The target was a bacterial Rieske domain-containing protein.

Target sequence: MTSSHSVRSTPTSHVVGRVDDLPPGSSTFVPVGKFGVGVYNVGGEFRAVTNYCPHRGGPLCVGRRYPVIEPSEPYQFEVSGEDEILKCPWHGWEFDLRDGVSEVGTKRIRMHRVRVEDGLVILEGV

Starting nanobody, numbered sequentially along its chain: EVQLVESGGGLVQAGGSLRLSCVASGITLSGRNLAWYRQPPGNERDWVATILDDVTQYADSVKGRFTVSRDNAKNTLYLQMNSLEPEDTATYYCWDHKSQIWGQGTLVTVSS

Folding the sequences together gives this model.
């Protein structure tokens, strides 16, 4: 990122919902910005991503969520409990909601800040 | 079947007022995270206002002029628009976060 300006506008914030209504594993869509933003509860932490797959612009937030599956002992697999992988419905590209990085590590989805204030989930910077 | 039906749009002179209504069926609006959006002609849809219980938020461009409210007895969401400006010309939509349903929209035209 080239540092060219020091002045920032006040970011727009959006009340997404109550924390109690967005339990772990849940998600909701906020139709702000050009493509909209999906807000996900991943293991108790909120993550917000633009509904735009960097592969070919597909509607990323229409995609399904999956856990990470890893081998452990012979004939055994370990499954994460957070369903942190978001799979784009167009070409099946997968992104980790915790950091926005694709499974191959070369593409990154656009993420936004989410905070919790007074029991409300608040989306920032859109 | 969940439906949201907007009404109350029309032609108004700058400085005037309108109240938009969004009547819901198939769901109860009480306790829901509801919003108004608008789409100016030839432009993208913009967020206008949100209401969740007694918490309200407004886009900077409408703050102080628009008021969102809800009448649970009538299952209706309202948008009171005062001091209207030509830049407020748009089709206005209500939206329910839980069901992810839009209404059909109601056109507001503000003439100078």
């Amino acid at each position: 990122m080239t540092s060219s300006h020091s002045v920032r506008s006040t970011p727009t914030s959006h009340v997404v919902g109550r924390v109690d209504d967005l339990p772990p594993g849940s998600s909701t869509f906020v139709p702000v910005g050009k493509f909209g933003v999906g807000v996900y509860n991943v293991g108790g932490e909120f993550r917000a991503v633009t509904n735009y797959c960097p592969h070919r612009g597909g509607p990323l937030c229409v995609g399904r969520r999956y856990p990470v599956i890893e081998p452990s002992e012979p004939y055994q697999f370990e499954v994460s409990g957070e369903d942190e992988i978001l799979k784009c419905p167009w070409h099946g590209w997968e992104f980790d909601l915790r950091d926005g990085v694709s499974e191959v590590g070369t593409k990154r989805i656009r993420m936004h800040r989410v905070r919790v204030e007074d029991g409300l989930v608040i989306l920032e910077g859109v | 079947e969940v439906q949201l039906v907007e009404s109350g749009g029309g032609l108004v002179q700058a400085g005037g007022s309108l109240r938009l209504s969004c009547v819901a069926s198939g769901i109860t609006l009480s306790g829901r995270n509801l919003a108004w959006y608008r789409q100016p002609p030839g432009n993208e849809r913009d967020w206008v206002a949100t209401i969740l219980d007694d918490v309200t938020q407004y886009a900077d461009s409408v703050k102080g002029r628009f008021t969102v409210s809800r009448d649970n007895a009538k299952n209706t969401l309202y948008l009171q628009m005062n001091s209207l400006e030509p830049e407020d010309t748009a089709t206005y939509y209500c939206w329910d976060h839980k069901s992810q349903i839009w209404g059909q929209g109601t056109l507001v035209t503000v003439s100078s």

All structures and binding changes described here were computed predictions rather than measurements.

## Trial 1: Asp53 to Lys

Changing aspartate 53 to lysine in CDR2 sharply decreased predicted affinity relative to the starting design, which remained the template. Asp53 had formed a salt bridge with the target's Arg18, whereas the variant could not be placed reliably on the target. Reversing the charge probably replaced an attraction with repulsion between two positive side chains.

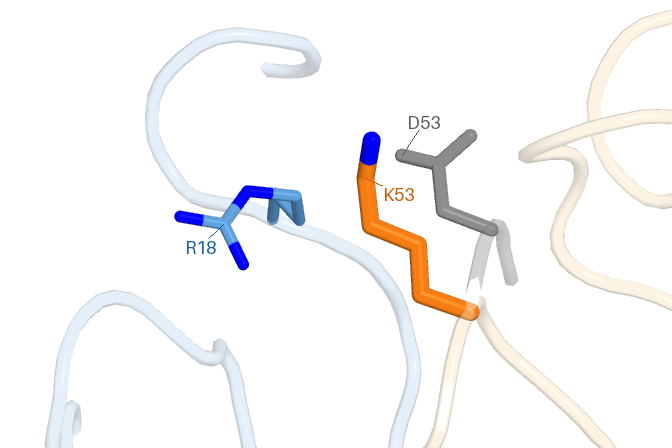
Aspartate 53 to lysine beside Arg18, with the old side chain in gray, the new one in orange and the target residue in blue. Only one of the repeated predictions is pictured each time, with dashes for its possible hydrogen bonds; the text counts only contacts that most of the models share.

## Trial 2: Trp95 to Ile

The CDR3 edit of tryptophan 95 to isoleucine ranked far lower than the template. Trp95 had rested against the target's Pro31, and without it no dependable binding arrangement emerged. Aromatic faces stack well on proline rings, an interaction that branched, aliphatic isoleucine probably could not reproduce.

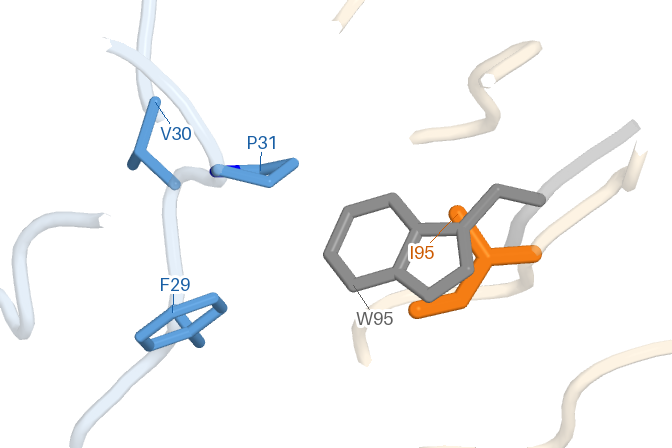
Tryptophan 95 to isoleucine, with the target's Phe29, Val30 and Pro31.

## Trial 3: Leu52 to Lys

With leucine 52 changed to lysine in CDR2, the modelled interface deteriorated severely. Leu52 had lain against the target's Gly17, but the variant's position on the target was uncertain. Glycine leaves the backbone open to close packing, and a flexible, charged lysine may have been a poor cover for it, especially next to the target's Arg18.

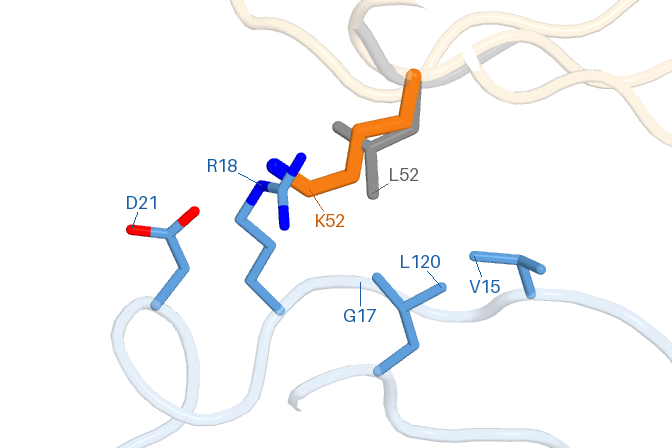
Leucine 52 to lysine, overlaid on the template's pose near the target's Val15, Gly17, Arg18, Asp21 and Leu120.

## Trial 4: Gln57 to Leu

Editing glutamine 57 to leucine in CDR2 was expected to reduce affinity greatly. Gln57 had hydrogen-bonded to the target's Ser13 and Val15 backbone while lying against His14 and Val15. The variant gave no trustworthy complex, probably because leucine, although similar in size, has no side-chain amide to bond with this strand.

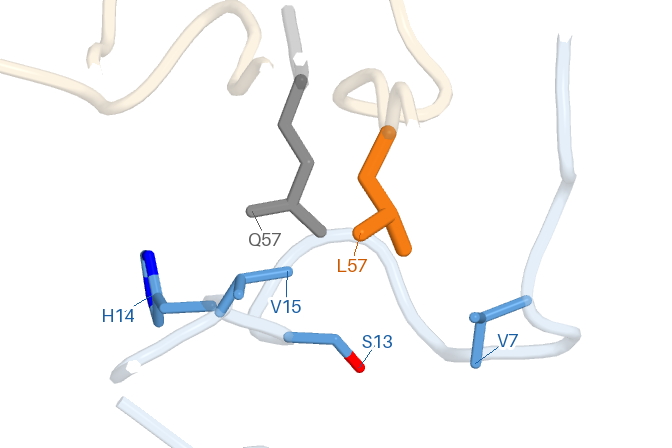
Glutamine 57 to leucine, with the target's Val7, Ser13, His14 and Val15.

## Trial 5: His97 to Gln

Changing histidine 97 to glutamine in CDR3 increased predicted affinity. His97 had only grazed the target's Val16, Thr28, Phe29 and Val30, whereas Gln97 formed hydrogen bonds with Thr28 and the Val16 backbone. Its flexible amide probably reached polar partners that the rigid ring could not. This variant became the template.

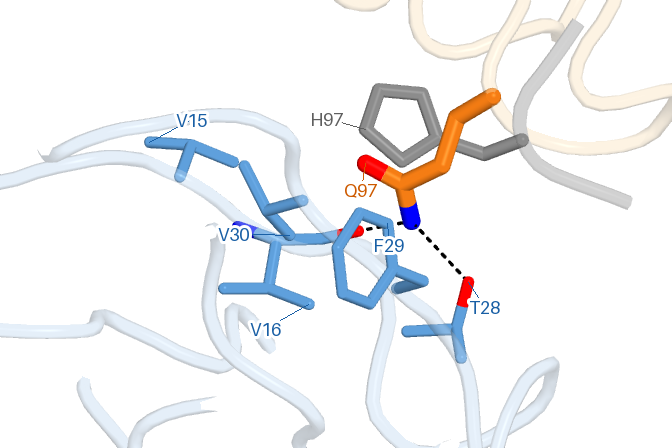
Histidine 97 to glutamine, among the target's Val15, Val16, Thr28, Phe29 and Val30.

## Trial 6: Asn33 to Glu

The CDR1 edit of asparagine 33 to glutamate ranked far below the new template. Asn33 had hydrogen-bonded to the target backbone at Val15 and Val16; Glu33 leaned on those residues and bonded to the Gly17 backbone instead. The target's Arg18 gained a hydrogen bond with the binder's Gly31 backbone and contact with its Leu52, but the binder's Gln97 lost its bond to Val16. Losing the bonds from both CDR1 and CDR3 to this stretch of backbone may have outweighed the gains.

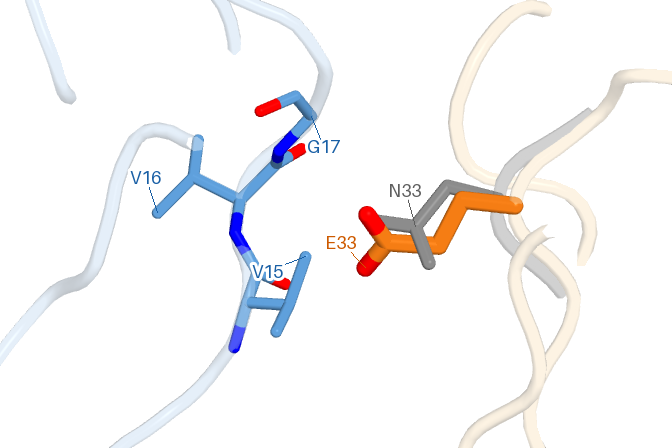
Asparagine 33 to glutamate, with the target's Val15, Val16 and Gly17.

## Trial 7: Ser99 to Gly

When serine 99 was changed to glycine in CDR3, the modelled interface improved. Neither residue made a lasting contact with the target, but their neighbours' bonds shifted. The binder's Gln97 traded the target's Val16 backbone for that of Phe29, and the binder's Gln100 gained a hydrogen bond to the target's Thr28. Glycine's backbone freedom may have let the loop settle more comfortably. The template now carried both Gln97 and Gly99.

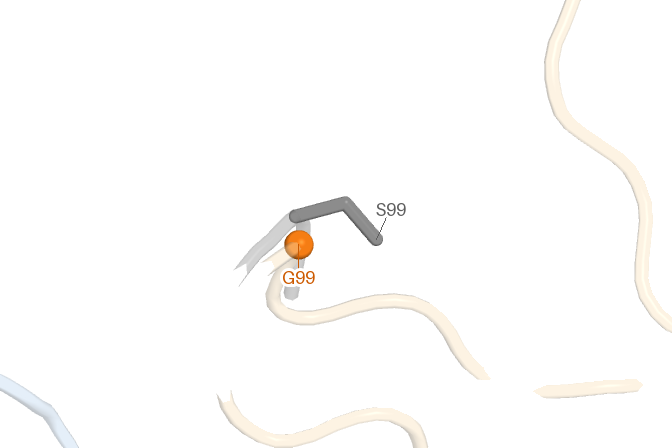
Serine 99 to glycine, with no target residue close enough to be drawn.

## Trial 8: Leu52 to Phe

Changing leucine 52 to phenylalanine decreased predicted affinity. Where leucine had covered the target's Gly17, the ring also reached Val15, Arg18 and Leu120. The binder's Glu44 gained a salt bridge with the target's Lys34, while the binder's Val55 lost contact with Leu120. The bulkier side chain may have disturbed the surrounding fit even as it touched more surface.

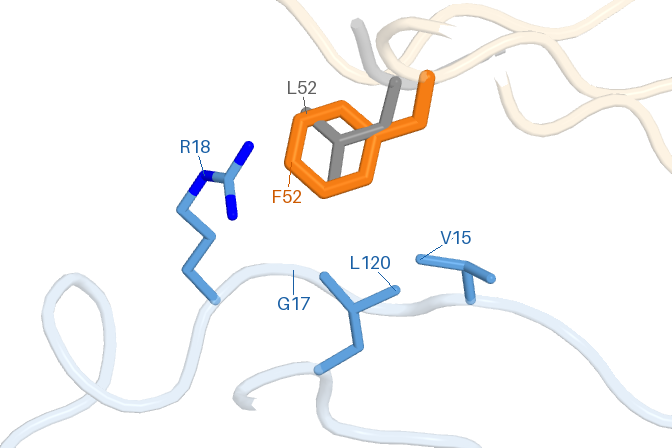
Leucine 52 to phenylalanine, with the target's Val15, Gly17, Arg18 and Leu120.

## Trial 9: Asp54 to Gly

The edit of aspartate 54 to glycine in CDR2 ranked lower. Neither residue engaged the target consistently. In CDR3, however, Gln97 returned from the target's Phe29 backbone to that of Val16, and both Gln97 and Gln100 lost their bonds to the target's Thr28. Those losses may have been the cost, although the contacts did not show how a CDR2 edit caused them.

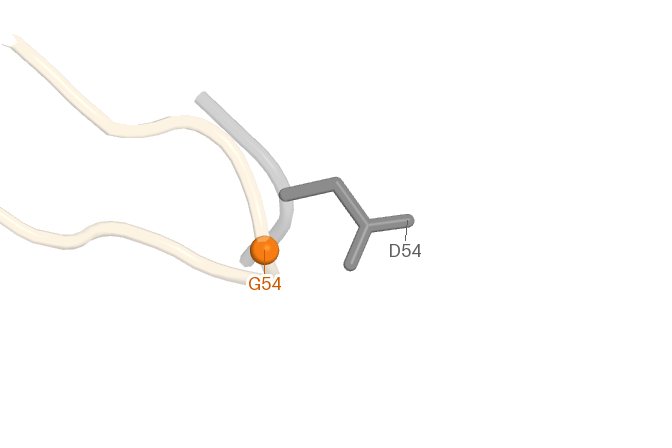
Aspartate 54 to glycine, with no target residue near enough to appear.

## Trial 10: Asn33 to Glu alongside Gly99

Changing asparagine 33 to glutamate, now on the template containing Gly99, left predicted affinity about the same, and the edit was not kept. Glu33 again replaced backbone hydrogen bonds to the target's Val15 and Val16 with packing and a bond to the Gly17 backbone. The binder's Val55 also lost contact with the target's Leu120. This time the binder's Gln97 had no Val16 bond to lose, which may explain the difference from trial 6.

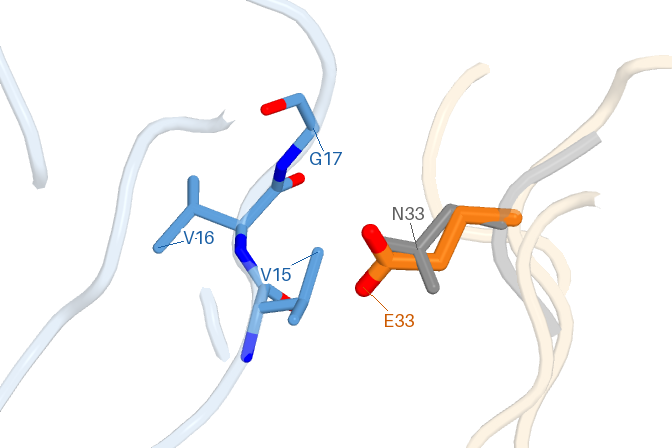
Asparagine 33 to glutamate, beside the target's Val15, Val16 and Gly17.

## Trial 11: Leu52 to Ile

After leucine 52 was changed to isoleucine, the modelled interface deteriorated markedly. Ile52 kept the contact with the target's Gly17 and added Arg18. However, framework Trp47 parted from the target's Thr12 and Val32, and CDR3's Gln100 lost its bond to the target's Thr28. Isoleucine branches closer to the backbone than leucine, and that difference may have shifted how the whole nanobody sat.

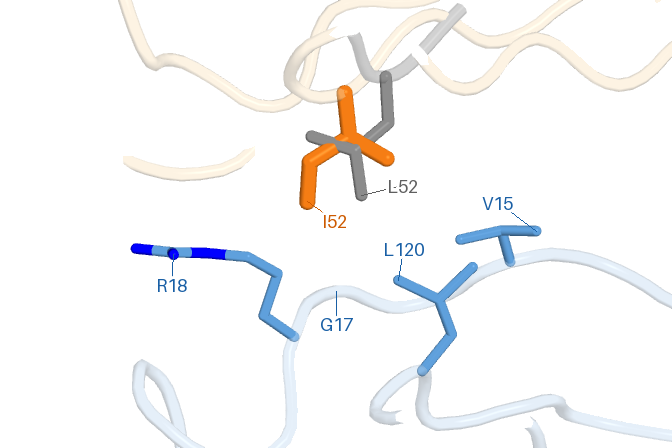
Leucine 52 to isoleucine, with the target's Val15, Gly17, Arg18 and Leu120.

## Trial 12: Gln57 to Leu alongside Gln97 and Gly99

Repeated on the current template, glutamine 57 to leucine ranked far lower. Here Gln57 had bonded to the target's Ser13 backbone in addition to its earlier contacts with Ser13, His14 and Val15. Leucine again yielded no reliable placement, suggesting that the CDR3 edits could not compensate for the missing amide.

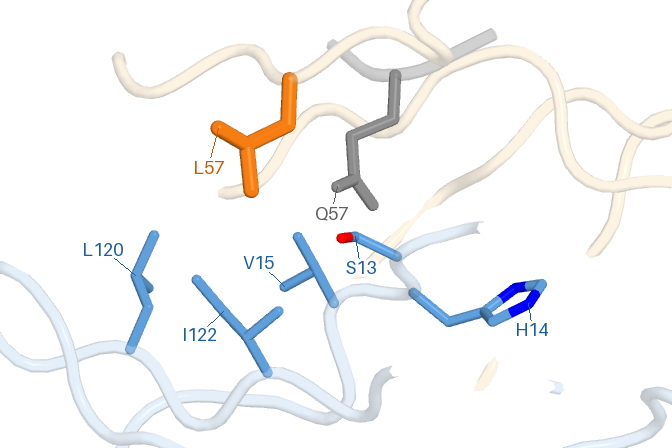
Glutamine 57 to leucine, with the target's Ser13, His14, Val15, Leu120 and Ile122.

## Trial 13: Asp53 to Asn

Changing aspartate 53 to asparagine was expected to reduce affinity substantially. The template's salt bridge to the target's Arg18 gave way to an uncertain binding arrangement. Because asparagine keeps nearly the same shape but is neutral, the result pointed to the importance of the negative charge.

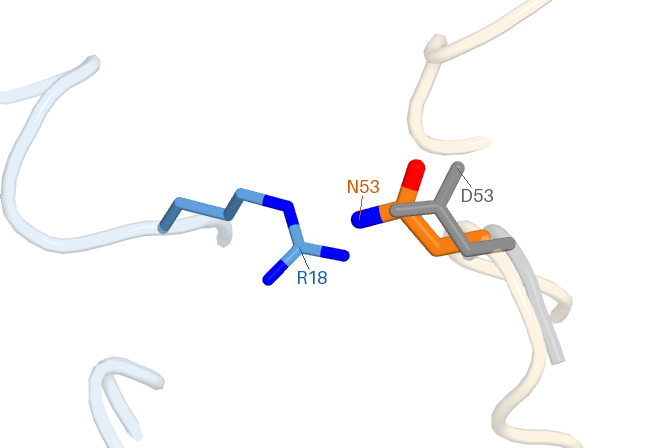
Aspartate 53 to asparagine, overlaid on the template's pose beside the target's Arg18.

## Trial 14: Gln97 to Tyr

With glutamine 97 changed to tyrosine, predicted affinity decreased. Tyr97 rested on the target's Val30 instead of bonding to Thr28 and the Phe29 backbone. The binder's Gln100 lost its bonds to the same partners, and framework Trp47 lost contact with the target's Val32. The large ring probably disrupted a polar network that its packing could not replace.

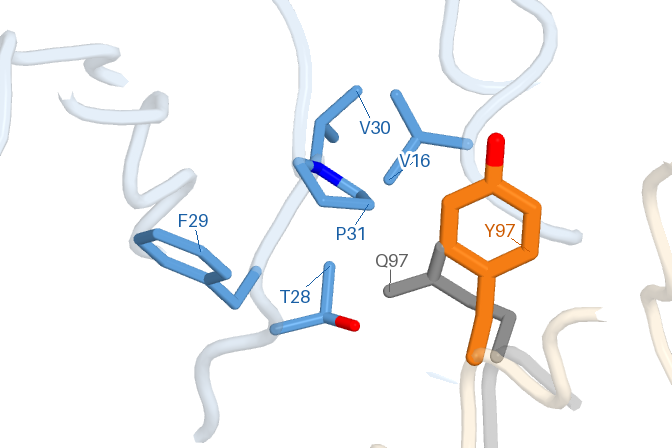
Glutamine 97 to tyrosine, among the target's Val16, Thr28, Phe29, Val30 and Pro31.

## Trial 15: Asp53 to Ile

The edit of aspartate 53 to isoleucine ranked far below the template. With the salt bridge to the target's Arg18 removed, no convincing complex was predicted. A hydrocarbon side chain offers arginine neither an opposite charge nor a hydrogen-bond acceptor, which probably accounted for the loss.

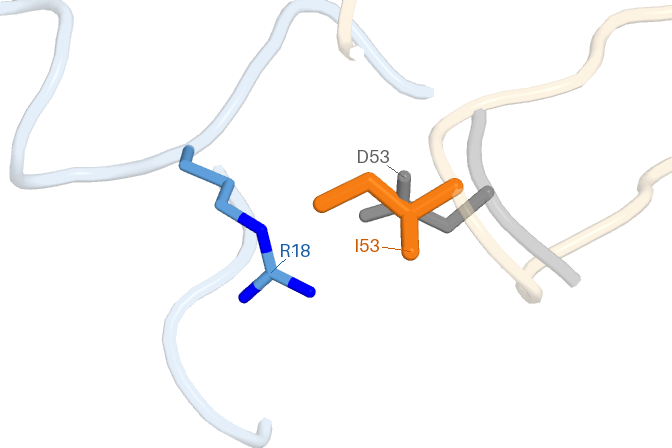
Aspartate 53 to isoleucine, with the target's Arg18.

## Trial 16: Asp53 to Gly

Changing aspartate 53 to glycine decreased predicted affinity, though less than the other edits at this position. Gly53 merely brushed the target's Arg18, where aspartate had made a salt bridge. The missing charge probably mattered again, while glycine's small size or flexibility may have softened the penalty.

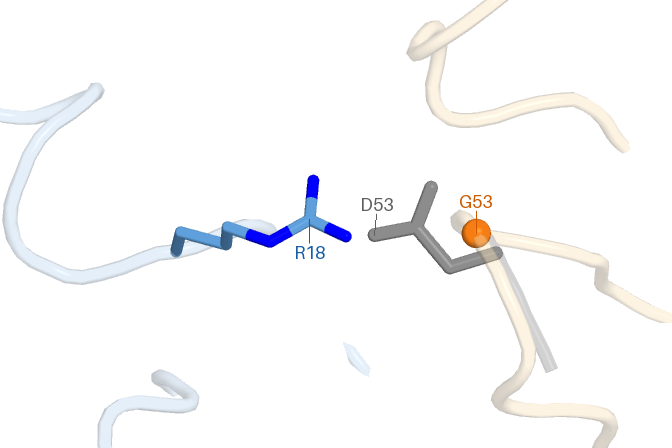
Aspartate 53 to glycine, beside the target's Arg18.

## Trial 17: Trp95 to Phe

The edit of tryptophan 95 to phenylalanine ranked about level with the template, which kept Trp95. Phe95 preserved the contact with the target's Pro31, although the binder's Trp47 and Val55 drew away from the target's Thr12 and Leu120, respectively. Together with the isoleucine result, this suggested that an aromatic face mattered more than tryptophan's full size.

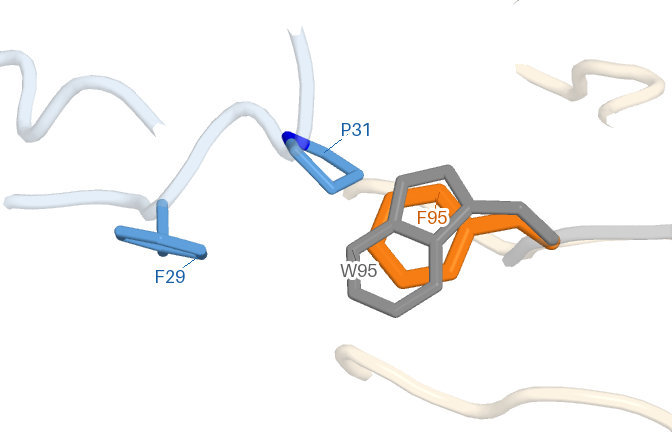
Tryptophan 95 to phenylalanine, with the target's Phe29 and Pro31.

## The design and the target's preferences

The best design combined histidine 97 to glutamine with serine 99 to glycine. It ranked far higher than the starting nanobody, and its interface was predicted with confidence.

Final sequence: EVQLVESGGGLVQAGGSLRLSCVASGITLSGRNLAWYRQPPGNERDWVATILDDVTQYADSVKGRFTVSRDNAKNTLYLQMNSLEPEDTATYYCWDQKGQIWGQGTLVTVSS

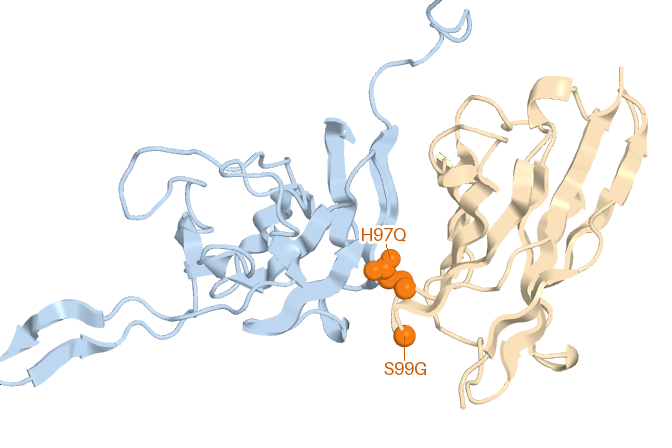
The whole final complex, with the target in pale blue, the binder in pale orange and the side chains that differ from the start as orange spheres.

The predictions favored a binder that met the target's strands with hydrogen-bonding amides: Gln57 along the target's Ser13 to Val15, and Gln97, accompanied by Gln100, at the target's Thr28 and Phe29. Glycine at binder position 99 appeared to support that arrangement indirectly. They also favored a negative charge at position 53 opposite the target's Arg18, leucine at 52 over the target's Gly17, and an aromatic ring at 95 against the target's Pro31. Framework Tyr37, Trp47 and Trp102 supplied further packing, but no edit tested them.

The changes to avoid, according to the predictions, were neutralizing or reversing the charge at binder position 53, replacing the amides at 57 or 97 with leucine or tyrosine respectively, and removing the ring at 95. Lysine, phenylalanine or isoleucine at 52 and glycine at 54 were also disfavored, while glutamate at 33 was at best neutral, depending on the template.